Designing a minibinder against a DUF4783 domain

The chemical problem at this site was how to cover an exposed sheet of tyrosines and aliphatic side chains while satisfying the charged and polar groups around it. The target was a DUF4783 domain-containing protein from Cytophagales, and the binder a helical, 75-residue miniprotein. All structures and binding outcomes here were computed; none came from an experiment.

Target sequence: MNRIAKKCYTFFVALLFLTITLGNSSDSNTVEILKQSLQRGQAHQLSMLFDKQIELVIESETVDFPSVSANHAELILQSFFRKHPPRRFQYIYQGNTTKLRYSTGIYETQDQAFSVYVLMRQDAHRQLVINTLHVRKNK

Starting binder: DSKREIRRKLIRAIFDVMYNLIESAKSSNSSSNSKDVSEAVKEAKRILKELAKEDDDDEFLDEILDILFDILKKQ

At the start, binder helix 1 lay across target Y117, L119 and H134 and formed salt bridges with target E55, D64 and R136. Helix 3 followed the target's T97–L100 loop and Y102. All substitutions were in the binder, and each mutant was compared with the parent sequence, the best design up to that point.

Mutant 1. S38E+D70Q changed a helix 2 serine away from the interface and a helix 3 aspartate hydrogen-bonded to target Y102. The pair likely made a tighter binder, by prediction, and became the parent sequence. Q70 kept that bond and added one to the target's N96 backbone, while E38 made no lasting contact. Glutamine's extra reach and donor group may have helped, although the substitutions were not separated.

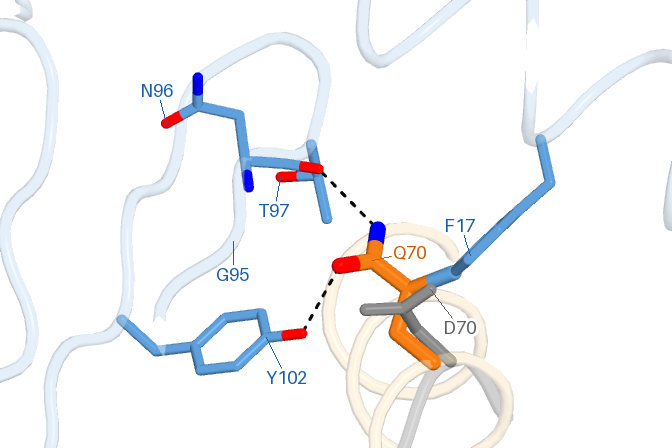
D70Q near target N96 and Y102, with the old binder laid onto the new pose; the old side chain is gray, the new one orange and target residues blue. In every panel, a dashed line is a polar contact in that particular model; the discussion ignores those that don't recur across predictions.

Mutant 2. R8I+K73E replaced a helix 1 arginine resting on target P66 and a helix 3 lysine with no regular partner. The prediction was a probably neutral change, and the parent sequence stayed. I8 only grazed target E55, and the binder moved, bringing its R4 against target P66. That handover may have covered the loss.

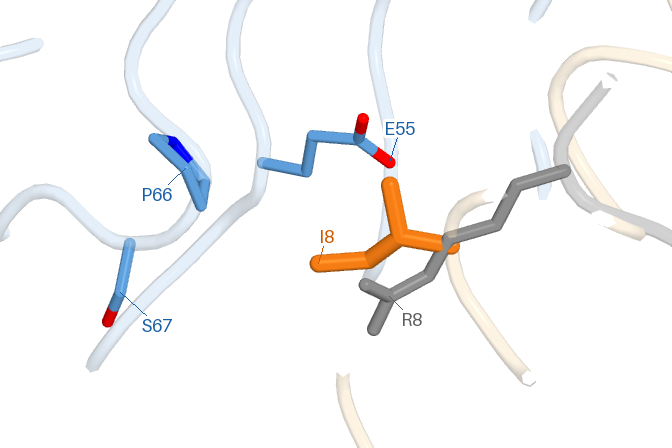
R8I with target E55, P66 and S67.

Mutant 3. Y19F+I22T altered two helix 1 residues, Y19 against target Y117 and I22 against target I92 and Y93. Given these substitutions, the model expected diminished binding. F19 lay against target R136 instead, and T22 scarcely reached the isoleucine's former partners. A small, polar threonine plausibly covered that hydrophobic patch poorly, though the lost tyrosine hydroxyl could also have mattered.

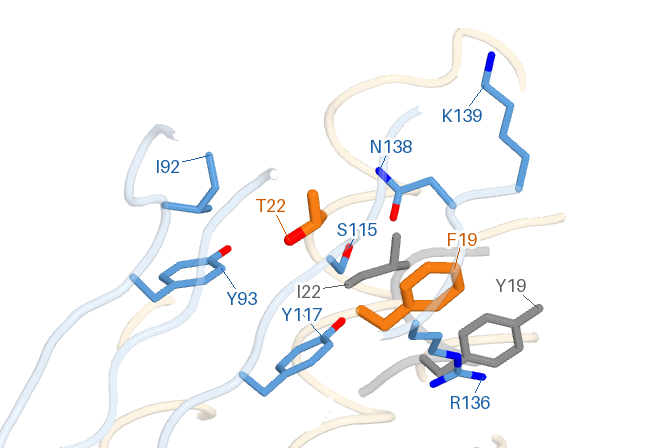
Y19F+I22T with target I92, Y93, Y117 and R136.

Mutant 4. Q70R+K73W exchanged the glutamine bonded to target N96 and Y102, along with the unengaged K73. Predicted binding dropped sharply. No reliable complex emerged, so the new contacts were unknown. Arginine may have been too long for the glutamine's hydrogen bonds, but the bulky tryptophan was also a suspect.

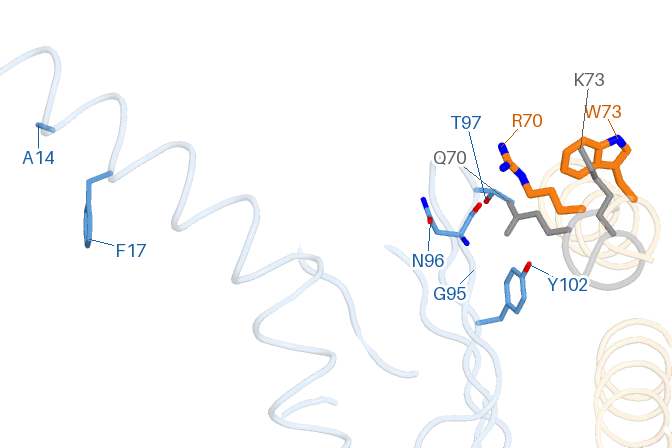
Q70R+K73W with target F17, N96, T97 and Y102.

Mutant 5. R8K+R12E changed the arginine on target P66 and a second that touched target H134 and formed salt bridges with target E55 and D64. The pair was predicted to make a much looser binder, with no dependable placement. Since position 8 had accepted isoleucine, the likelier cause was R12E, which would set a negative charge beside two target carboxylates.

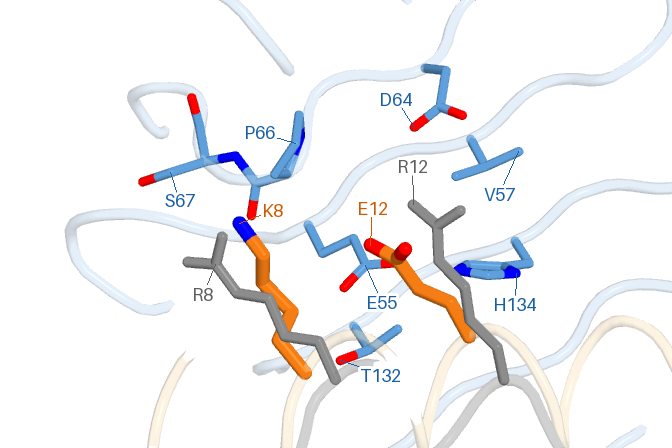
R8K+R12E laid onto the earlier design's pose, with target E55, D64, P66 and H134.

Mutant 6. F15Y+E23Y added a hydroxyl to the helix 1 ring lying on target Y117, L119, T132 and H134, and replaced a glutamate that brushed target K139. The computed verdict was a probably far worse binder, whose position remained uncertain. The added hydroxyl may have lacked room or a partner, but this mutant alone could not separate the two tyrosines.

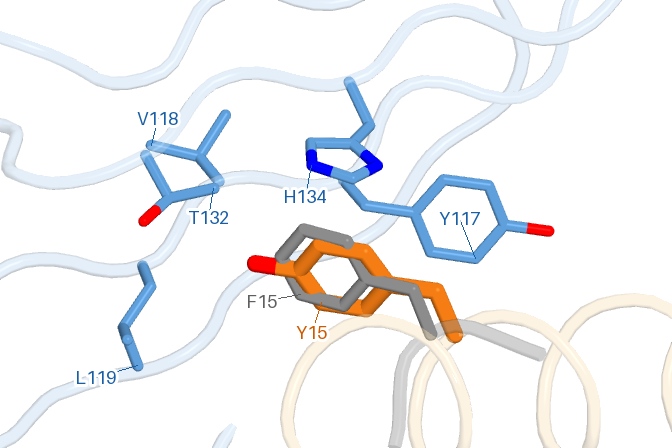
F15Y with target Y117, L119, T132 and H134.

Mutant 7. R8Q+F15I+Q70M+K73R changed the contact with target P66, the same phenylalanine, the glutamine bonded to target N96 and Y102, and the free lysine. The model expected greatly diminished binding and found no convincing arrangement. Methionine could not reproduce the glutamine's hydrogen bonds, and branched isoleucine may have fitted poorly, but four simultaneous substitutions left the cause open.

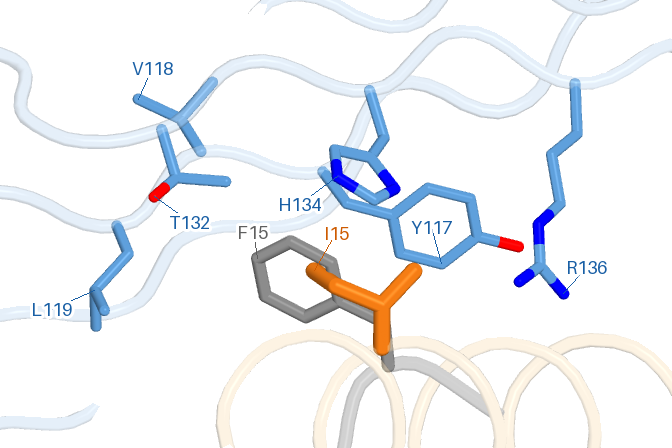
F15I with target Y117, L119, T132 and H134.

Mutant 8. F15S+E23Y removed the ring from target Y117, L119, T132 and H134 and again replaced the glutamate near target K139. Binding held steady, per the model, and the parent sequence was retained. S15 still touched target Y117 and hydrogen-bonded to target H134, while Y23 met target K139 and binder I14 reached target Y117. These contacts may have compensated for the ring. Only position 15 differed from mutant 6, which implicated Y15 in that loss.

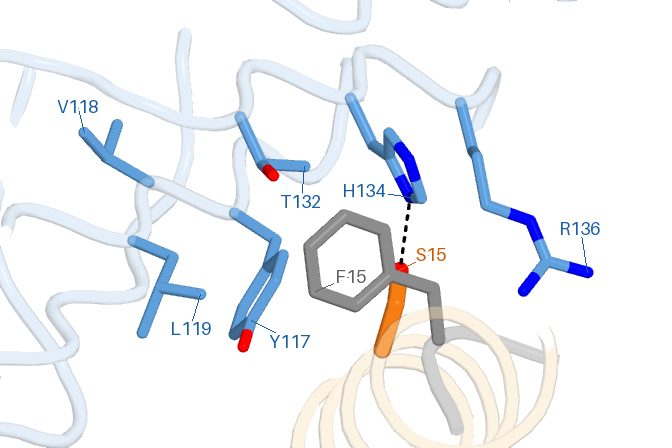
F15S with target Y117, L119, H134 and R136.

Mutant 9. M18L+I67F replaced a helix 1 methionine on target Y93 and Y117 and a helix 3 isoleucine on target T97, L100 and Y102. The prediction was a much looser binder that could not be placed reliably. Both new residues were hydrophobic, so shape was the probable difficulty, whether from leucine's branching or phenylalanine's bulk.

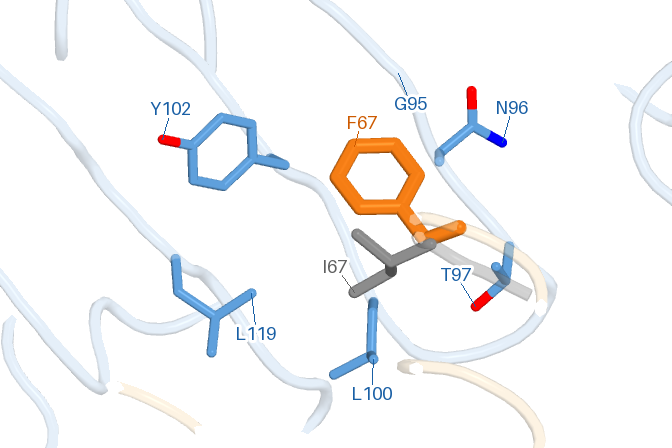
I67F with target T97, L100, Y102 and L119.

Mutant 10. F15R+Y19M removed both helix 1 rings that contacted target Y117. This was modelled as a probably far worse binder, without a trustworthy complex. Arginine may have been too long for position 15, or repelled by nearby target R136, although Y19M could have contributed.

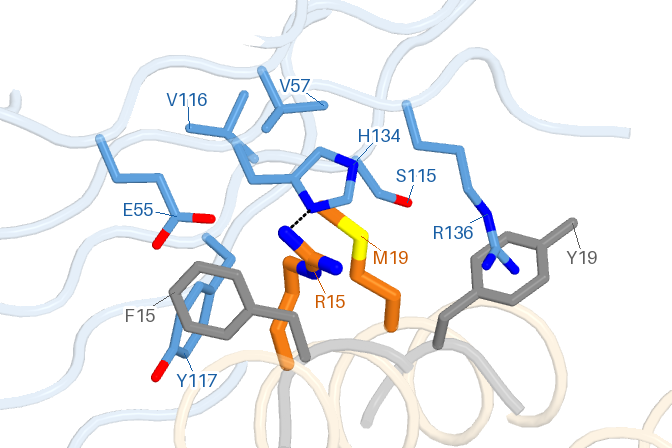
F15R+Y19M with target Y117, H134 and R136.

Mutant 11. D66E+Q75N lengthened a helix 3 aspartate touching target T97 and shortened the unengaged terminal residue. The model expected improved binding, and this mutant became the parent sequence. E66 kept target T97 and also reached target F11, while N75 found no consistent partner. The extra methylene may have supplied useful reach with the charge unchanged, though its effect was not isolated.

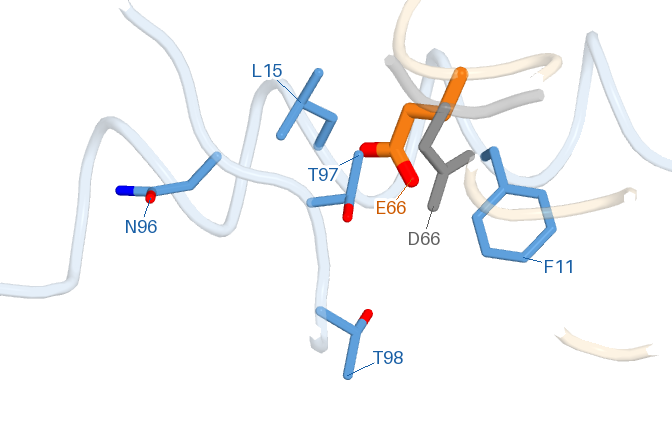
D66E with target F11, L15 and T97.

Mutant 12. L21F+I22Y+L65M+F69M changed L21 on target Y93, I22 on target I92 and Y93, and two helix 3 residues without sustained target contact. Predicted binding rose, and all four were carried forward. Y22 lay against target I92 and I106, F21 only skimmed target Y93, and neither methionine engaged. Binder I71 and N75 also reached target Y93. Better coverage by a large residue at 22 would fit the loss seen with threonine, but the credit belonged to the set.

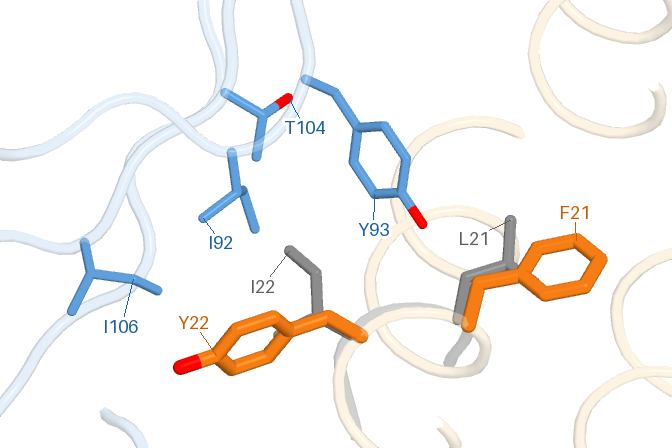
L21F+I22Y with target I92, Y93, T104 and I106.

Mutant 13. E63M+E66D replaced the helix 3 glutamate hydrogen-bonded to target T97 and the T98 and K99 backbone, and shortened the one touching T97. The pair was predicted to make a far looser binder. The binder moved, with M63 settling on target Y102 and Y117 and D66 bonding to target Y102. Aspartate had served at 66 earlier, so the likelier cause was losing the carboxylate that held the loop.

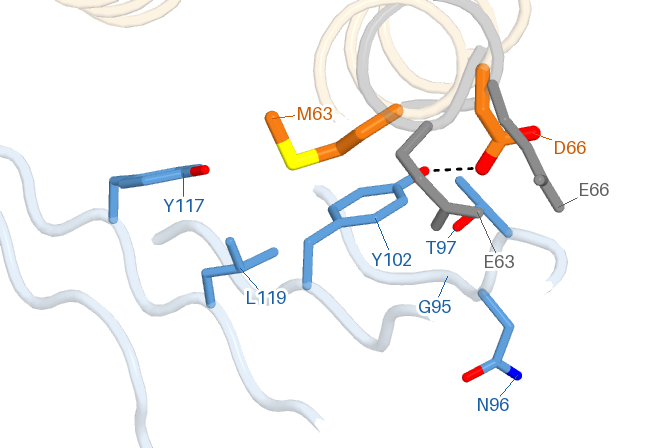
E63M+E66D with target T97, Y102 and Y117, the old binder laid onto the new pose.

Mutant 14. M18Y+K74E changed the methionine among target Y93, Y102 and Y117 and a helix 3 lysine bonded to the target's Q94 backbone. The computed result was a probably much worse binder. Y18 touched target I92, Y93, T104 and Y117, and E74 met target Y93, but binder I67 lost target T97 and binder I71 lost target Y93. The rigid ring may have displaced helix 3, though the charge reversal could have shared the blame.

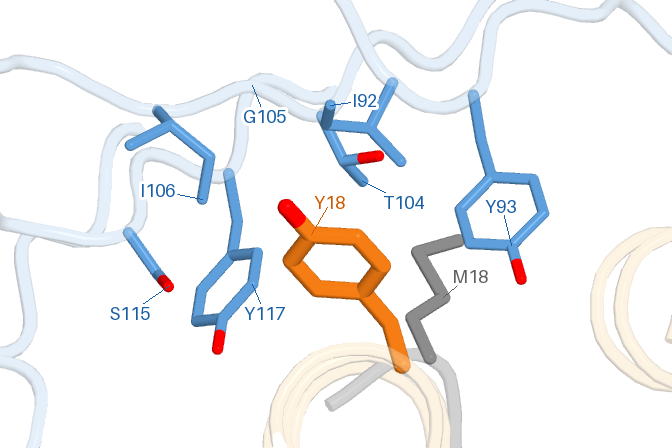
M18Y with target I92, Y93, T104 and Y117.

Mutant 15. I11R+F15Y replaced the helix 1 isoleucine on target L119 and the phenylalanine on target Y117, T132 and H134. The model expected severely diminished binding and gave no credible placement. Tyrosine at 15 had already been implicated, and arginine probably added the cost of a charge on a hydrophobic surface.

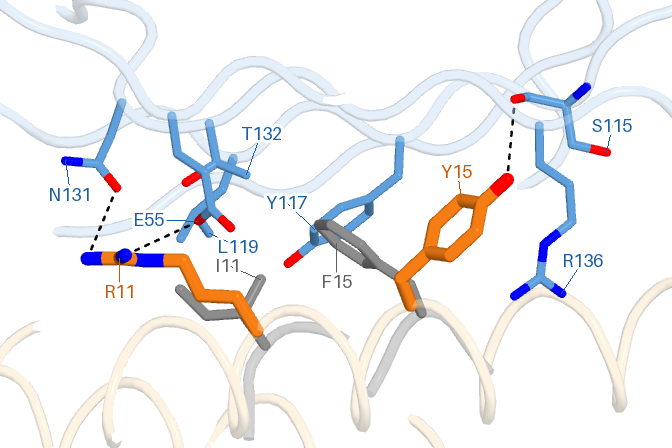
I11R+F15Y with target Y117, L119 and T132.

Mutant 16. F21Q+K74R exchanged the ring skimming target Y93 and the lysine bonded to the target's Q94 backbone. Binding dropped, per the model. Q21 left the interface, and R74 lay on target Y93, which binder I71 and N75 no longer reached. The large arginine may have crowded them out, although the lost ring could also have mattered.

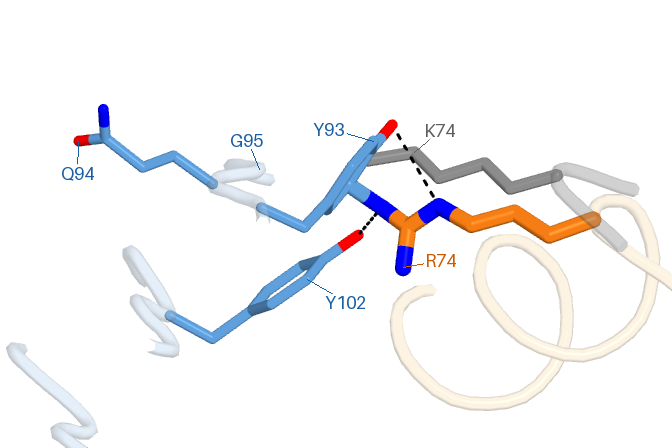
K74R with target Y93, Q94 and Y102.

Mutant 17. I71V+K74A trimmed a helix 3 isoleucine on target Y93 and Y102 and the same lysine. The prediction was a tighter binder, and both were kept. V71 and A74 each touched target Y93, and the binder shifted, forming salt bridges from its R4 to target D64 and its R7 to target E55. Smaller side chains may have allowed closer seating, outweighing the lost backbone bond.

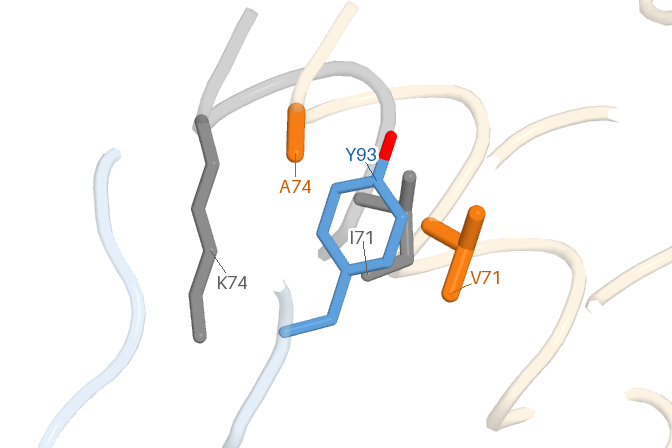
I71V+K74A with target Y93, the old binder laid onto the new pose.

Mutant 17 was the best design overall, predicted to bind far better than the start and with a confidently modelled interface.

Final binder: DSKREIRRKLIRAIFDVMYNFYESAKSSNSSSNSKDVEEAVKEAKRILKELAKEDDDDEFLDEIMEILMQVLKAN

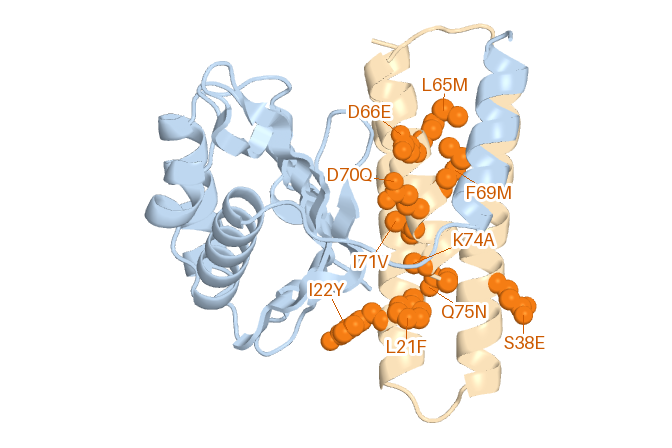
The whole final complex, with the target pale blue, the binder pale orange and side chains that differ from the start as orange spheres.

Although most substitutions were tested in groups, the predictions favored a hydrophobic helix 1 face with charged edges. Binder I11, F15 and flexible M18 covered the sheet around target Y117, H134 and I106, with Y19 alongside and a large residue at 22. Position 15 tolerated serine when accompanied by Y23, but mutants with tyrosine, isoleucine or arginine there fared badly. Arginines at 4, 7, 8 and 12 faced the target's acidic E55, E59 and D64, and binder D16 paired with target R136.

On helix 3, the predictions favored E63 and Q70 for hydrogen bonds to the target's N96–K99 stretch and Y102, glutamate at 66, isoleucine at 67, and small residues at 71 and 74 against target Y93. They argued against an acid at 12, a charge at 11, added bulk at 18 or 67, and replacing 63 or 70 with side chains unable to make the same hydrogen bonds.